# Design review of a minibinder for bacterial 3-oxoacyl-ACP reductase

The target was a bacterial 3-oxoacyl-ACP reductase.

Target sequence: MDIVINNGGGPPPGPIAGADLEIIEKQFRPIVISQLEIANAFLPGMRERGWGRILIISSSGVIQPIPGLGISNTLRSSLLGWAKTLATEVASDGVTVNAIIPGRIHTDRVNSIDANAAKNQGVTVEEIVERSHATIPAGRYGSVAEFSKVAAFLVSDCASYITGGSVRVDGGYIRSI

Starting binder sequence: MKLRKINLENKKGPKILIVNDLSEDEIIASIIKLLLGLSDEADVKVYEDYVNIQGKIVPIEVL

The two are predicted to dock like this:
Amino acid sequence: MDIVINNGGGPPPGPIAGADLEIIEKQFRPIVISQLEIANAFLPGMRERGWGRILIISSSGVIQPIPGLGISNTLRSSLLGWAKTLATEVASDGVTVNAIIPGRIHTDRVNSIDANAAKNQGVTVEEIVERSHATIPAGRYGSVAEFSKVAAFLVSDCASYITGGSVRVDGGYIRSI
Amino acid sequence: MKLRKINLENKKGPKILIVNDLSEDEIIASIIKLLLGLSDEADVKVYEDYVNIQGKIVPIEVL
């Protein structure tokens, strides 16, 4: 029984207008191609056994672009089209392909991002966190446990009829349907 | 980028967990607990070349 959890690295931040095309080209491989390669390596075994789960840890930026993350927004968006296409192709073999879309999940990485923002803006970390919470309808960050429970469900036997979709775990942050 | 393969053996749990990037080690550790039916308080930590699951060392194959 095979489960693949795909997550690509983060490219440099910055605006997309005038972005260095060489950087975009170099980042295409670790962010996009690598996920395709991993899925292709394990997919034949999943199809032969008649069971598999491919889960893509995505970004809210693929639905609601994050200011200052132009390259990430661009590159990660391509994976949703790939994931839906693959899901359709392999569903008859008992393989599901889904994306999970995190909002702000309270991890050490998010703590570091908030600390850097506080330093760069000359304010307290508490003030940065308060501002961030205010942009989220739930009024708080999601916990690692909250996010992980949804991810575990999507790769479980219980999710056998869920494929080709994406699930937002974002406390209501993304405003579009 | 390193492809990492983690064999999770349990009576009825997943045998293989494949992770492309460990930048979110906390989330991966939490998913492992859930897939193995362990409590949130279980000691699971993800390192570069192994996972420590309540004292048991599970190697990570780098492909």

All structures were computer models, and every effect on binding was predicted from them rather than measured.

## S23V

Predicted affinity rose sharply over the starting design with S23V, in the loop after the binder's second strand. Serine had only grazed target N7, whereas valine settled against target I5, N6 and I57, which suggests that this largely hydrophobic spot suited a nonpolar side chain. Binder I16, N20 and L22 also gained backbone hydrogen bonds, although other contacts were lost, including the salt bridge from binder E24 to target R109. This mutant became the reference for the next comparison.

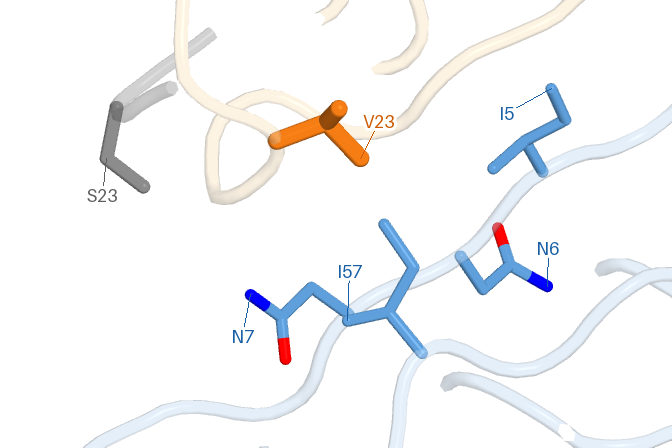
S23V beside target I5, N6, N7 and I57, with the old binder overlaid on the new pose, the old side chain gray, the new one orange and target residues blue. Here and below, any dashes link polar atoms that lie close in one sampled model; the text counts only contacts that most of the models share.

## M1H and K15I

Together, M1H at the binder's N-terminus and K15I in its second strand strengthened the modelled interaction. Each position kept its partner, target S34 and target M1 respectively. Nearby, binder P14 gained a backbone hydrogen bond with target M1, and binder K12 formed a salt bridge with target D157. Beta-branched isoleucine may have steadied the strand, but neither mutation was tested alone. Both were carried into the reference.

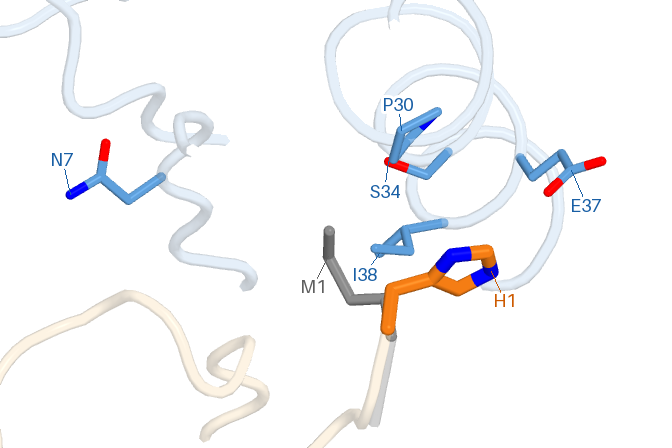
M1H with target N7, P30, S34, E37 and I38.

## I15E

With I15E, predicted affinity fell. Isoleucine had rested against target M1, but glutamate hardly reached it, and a charged group is probably a poor partner for that methionine. Binder P14 lost its backbone bond to target M1, and the salt bridges from binder K12 and D40 to target D157 and K149 disappeared. The reference kept I15.

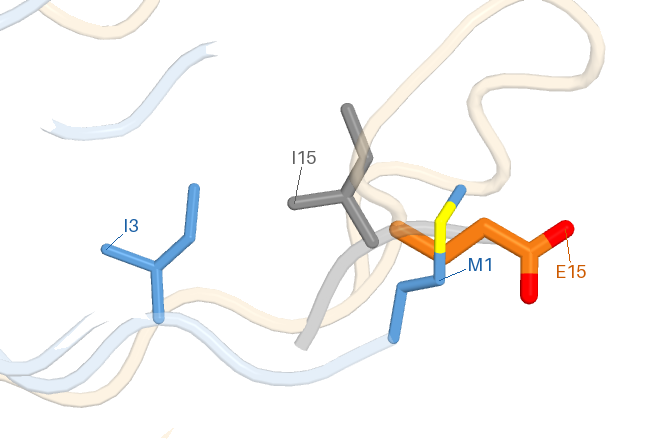
I15E near target M1 and I3.

## I16V and L22K

Combining I16V in the second strand with L22K in the following loop left predicted affinity about the same. Valine preserved the backbone bonds to target M1 and I3 and added contact with target D2. Lysine, like leucine, lay along target N7 and G8, and it also reached G9. The retained backbone bonding may explain the tolerance. Neither mutation was kept.

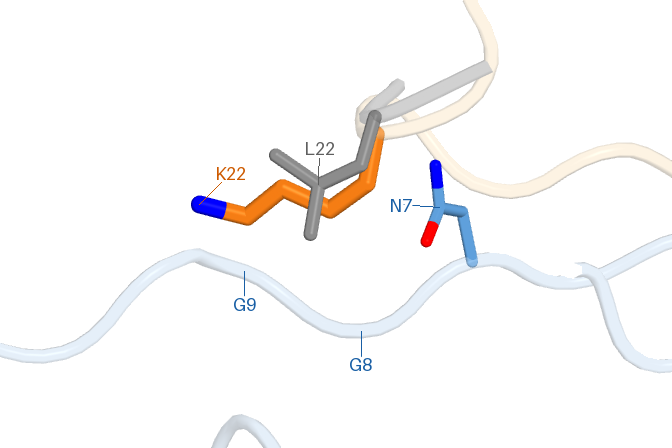
L22K alongside target N7, G8 and G9.

## I15V and E24Q

The modelled interaction was essentially unchanged by I15V with E24Q. Valine, also beta-branched and nonpolar, maintained the contact with target M1. In the loop before the binder's first helix, glutamine kept glutamate's hydrogen bond to target T107 and also touched target R109, so a negative charge seemed dispensable there. The reference stayed as it was.

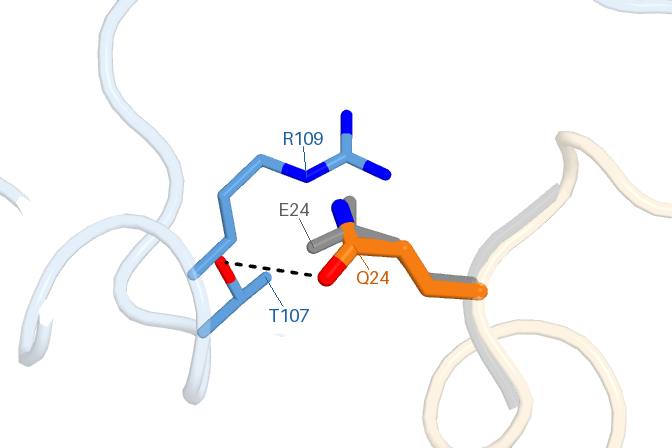
E24Q with target T107 and R109.

## E26D and I31L

Two mutations in the first helix, E26D and I31L, made little difference to predicted affinity. Aspartate kept the hydrogen bond to the backbone of target D108, along with the nearness of two negative charges, but gave up contact with target T107. Leucine stayed against target S148 and A151 while trading I5 for A152. Both preserved the side chain's chemical character, and neither was adopted.

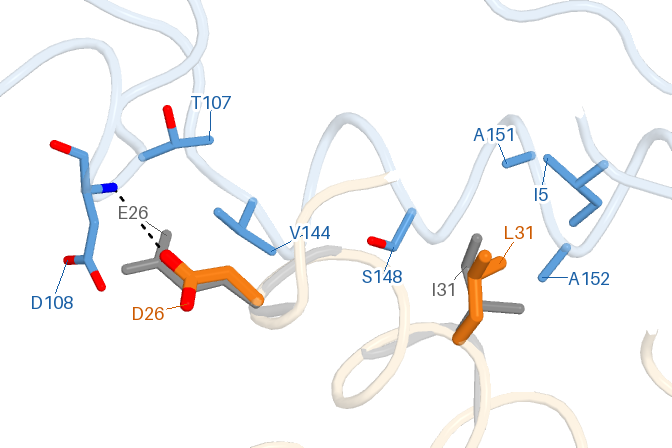
E26D and I31L among target I5, T107, D108, V144, S148, A151 and A152.

## N20K

The modelled interaction got weaker with N20K, at the end of the second strand. Asparagine had nestled against target N6 and N7. Lysine retained the hydrogen bonds to the backbone of target I5 and N7, added others to target P30 and S34, and touched target I38. However, binder L22 lost its hold on target N7, and binder V23 lost target I5. Disturbing that loop may have cost more than the longer side chain gained, and N20 was retained.

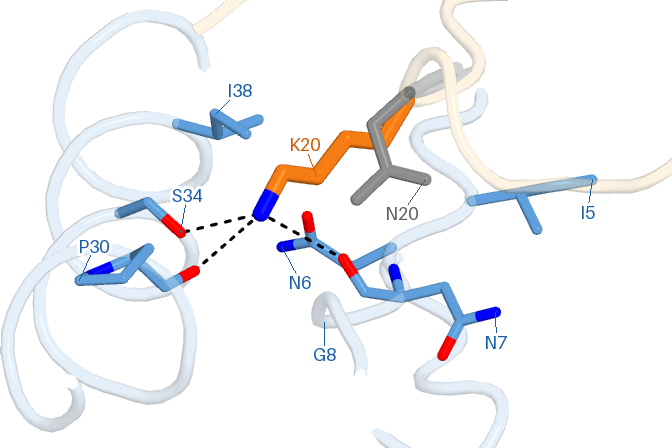
N20K with target I5, N6, N7, G8, P30, S34 and I38.

## I15Y

Placing an aromatic ring in the second strand through I15Y lowered predicted affinity. Tyrosine touched target I3 as well as isoleucine's partner, target M1, so the contacts did not explain the decline. A compact, branched shape may have mattered more than reach. The mutation was dropped.

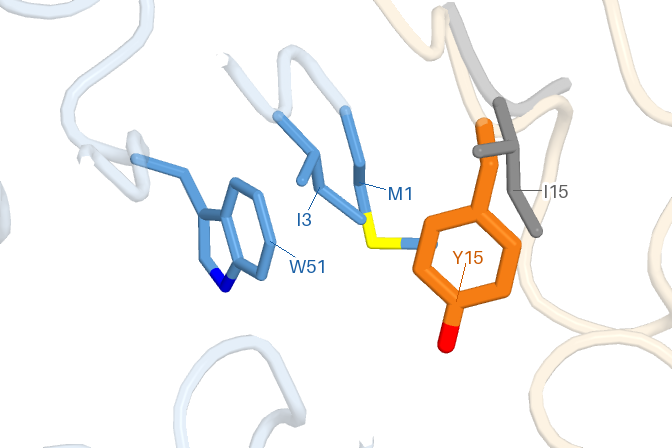
I15Y beside target M1, I3 and W51.

## E26Y and L35N

The mutant carrying E26Y and L35N, both in the first helix, had a weaker modelled interaction. Tyrosine reached target F147 and S148 but lacked glutamate's hydrogen bond to the target D108 backbone, and binder E24 let go of target T107. Polar asparagine only skimmed target I3, where leucine had made a hydrophobic contact. Either mutation could have been responsible, and neither went forward.

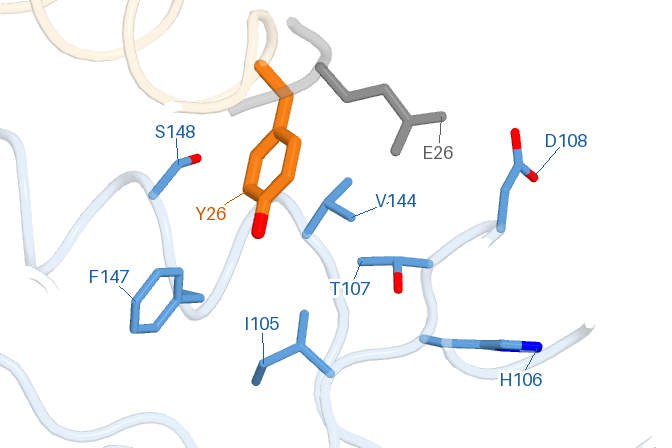
E26Y among target I105, H106, T107, D108, V144, F147 and S148.

## L3M

Predicted affinity held roughly level with L3M in the first strand. Leucine had contacted target I38 and F42, while methionine met only I38. The salt bridge from binder K12 to target D157 and the backbone bond from binder L22 to target N7 also vanished, suggesting that neither was essential. L3 remained in the reference.

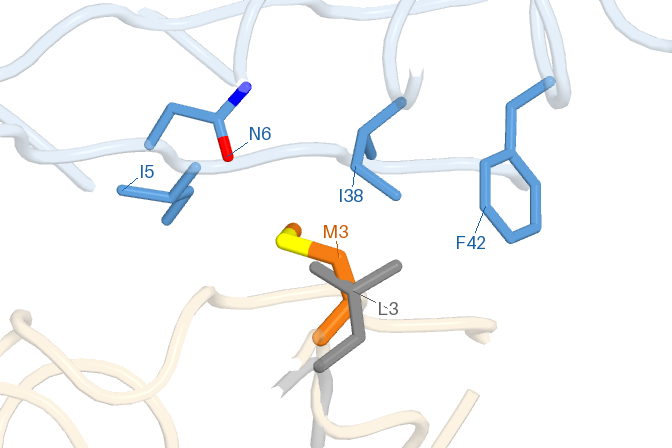
L3M near target I5, N6, I38 and F42.

## N10D and E24D

The loop mutations N10D and E24D left the modelled interaction about as strong as before. Binder position 10 lost its marginal contact with target M1. At position 24, the shorter acid exchanged a hydrogen bond to target T107 for a salt bridge with target R109, while binder K12 lost its bridge to target D157. These changes may have balanced out, and the pair was set aside.

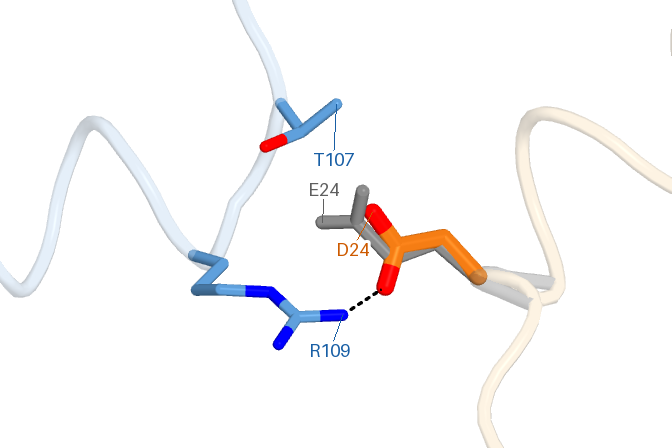
E24D beside target T107 and R109.

## E26F

On its own, E26F in the first helix reduced predicted affinity. Phenylalanine still touched target T107 and V144, but its ring could not hydrogen-bond to the target D108 backbone. As in the mutant containing E26Y, binder E24 lost target T107 and binder I31 lost target S148. These losses apparently outweighed any relief of charge repulsion, so E26 stayed.

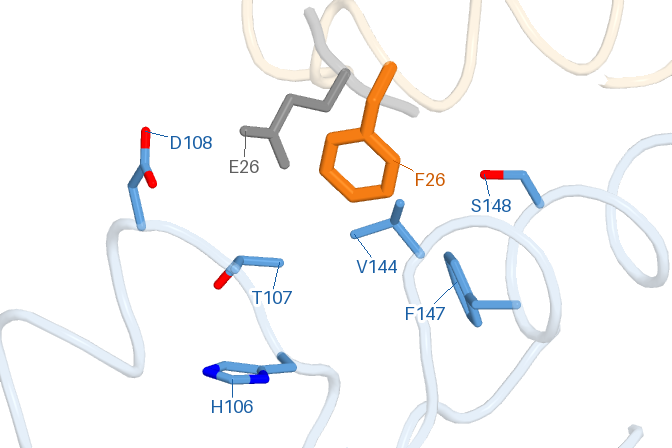
E26F with target H106, T107, D108, V144, F147 and S148.

## S30M

No appreciable change in predicted affinity followed S30M, also in the first helix. Serine's hydrogen bond to target S148 gave way to methionine packing against target A145 and S148, plausibly an even trade. The reference kept serine.

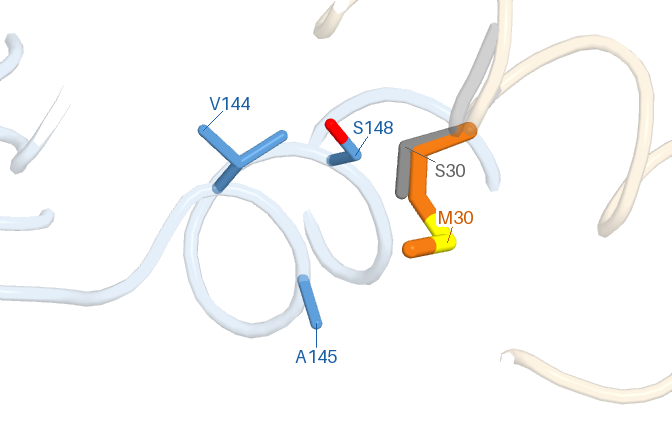
S30M near target V144, A145 and S148.

## I15W

I15W weakened the modelled interaction. Tryptophan spread beyond target M1 to I3 and W51, and the bridge from binder K12 to target D157 was lost. That bridge had already proved expendable in other mutants, so the contacts gave no clear explanation. As with tyrosine, a bulky ring may have fitted this strand position less well. It was not carried forward.

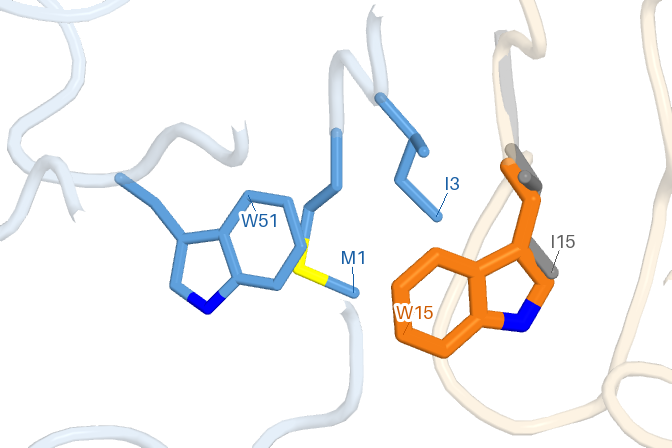
I15W with target M1, I3 and W51.

## I15P

Predicted affinity fell steeply with I15P. Proline still touched target M1, but neighbouring binder P14 lost its backbone bond to that residue, and binder K12 lost its salt bridge. Proline restricts backbone geometry, and two in succession probably distorted the start of the pairing strand. The reference was unchanged.

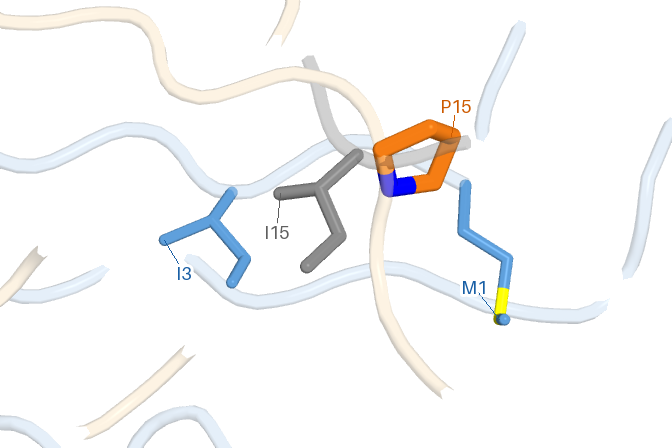
I15P next to target M1 and I3.

## I15A and I18N

The modelled interaction became much weaker when I15A was paired with I18N in the second strand. Alanine scarcely reached target M1. Asparagine kept the backbone bonds to target I3 and I5 and added a hydrogen bond to I3, but it set a polar amide against hydrophobic target V4 and F42, where isoleucine had been. Both mutations plausibly cost nonpolar contact, though their shares could not be separated. Both were discarded.

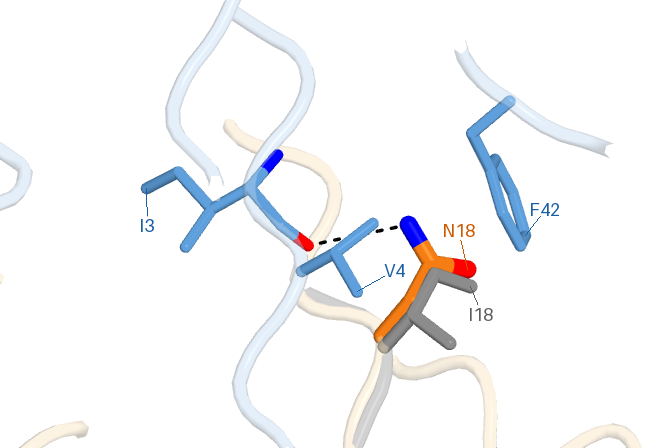
I18N beside target I3, V4 and F42.

## L34Q

With L34Q in the first helix, predicted affinity rose. Glutamine met the same target residues as leucine: S148, K149 and A152. Elsewhere, binder I27 gained contact with target V144, and binder L22 lost its backbone bond to target N7. The contacts did not clearly account for the gain, although an amide may suit the polar serine and lysine better. This mutant became the reference.

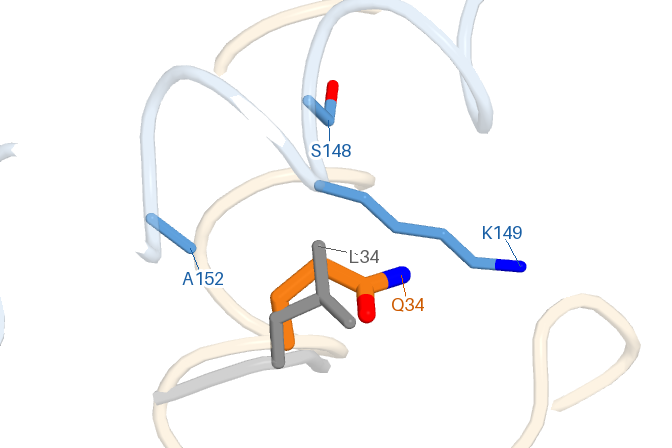
L34Q with target S148, K149 and A152.

## M1H, K15I, S23V and L34Q combined

The best design overall carried these four mutations, and its predicted affinity was far above that of the start.

Final binder sequence: HKLRKINLENKKGPIILIVNDLVEDEIIASIIKQLLGLSDEADVKVYEDYVNIQGKIVPIEVL

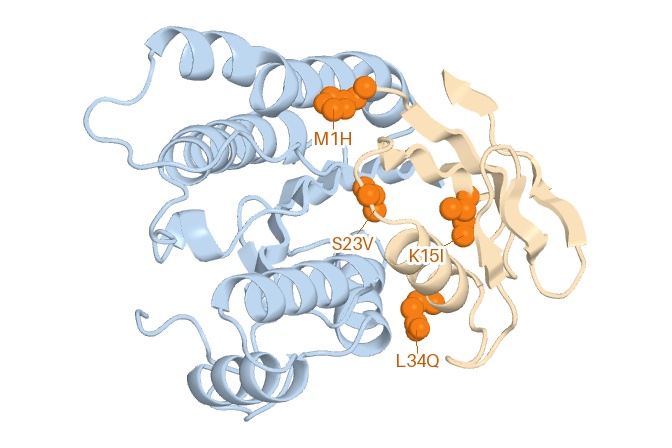
The final complex, with the target pale blue, the binder pale orange and the side chains changed by M1H, K15I, S23V and L34Q as orange spheres.

## What this target wants from a binder

The predictions favored a binder strand that paired with target M1, I3 and I5 through the backbone of positions 14, 16, 18 and 20. Along it, they favored isoleucine or valine at 15, nonpolar isoleucine at 18 against target V4 and F42, and asparagine over lysine at 20. The largest predicted gain came just beyond the strand, from a small hydrophobic side chain at 23 near target N6 and I57.

The binder's first helix supplied the other main surface, with hydrophobic I27, I31 and L35 facing target residues including V144, F147, A151 and I3. Here the models preferred glutamine to leucine at 34, and at 26 an acid able to hydrogen-bond to the target D108 backbone, despite the like charge. Binder positions 3, 10, 16, 22, 24, 30 and 31 tolerated the substitutions tried, mostly in pairs, without benefit.

The predictions argued against glutamate, aromatic rings and especially proline at binder position 15, and against an aromatic ring at 26. Asparagine at 18 or 35 also looked unfavorable, although each was seen only in a double mutant.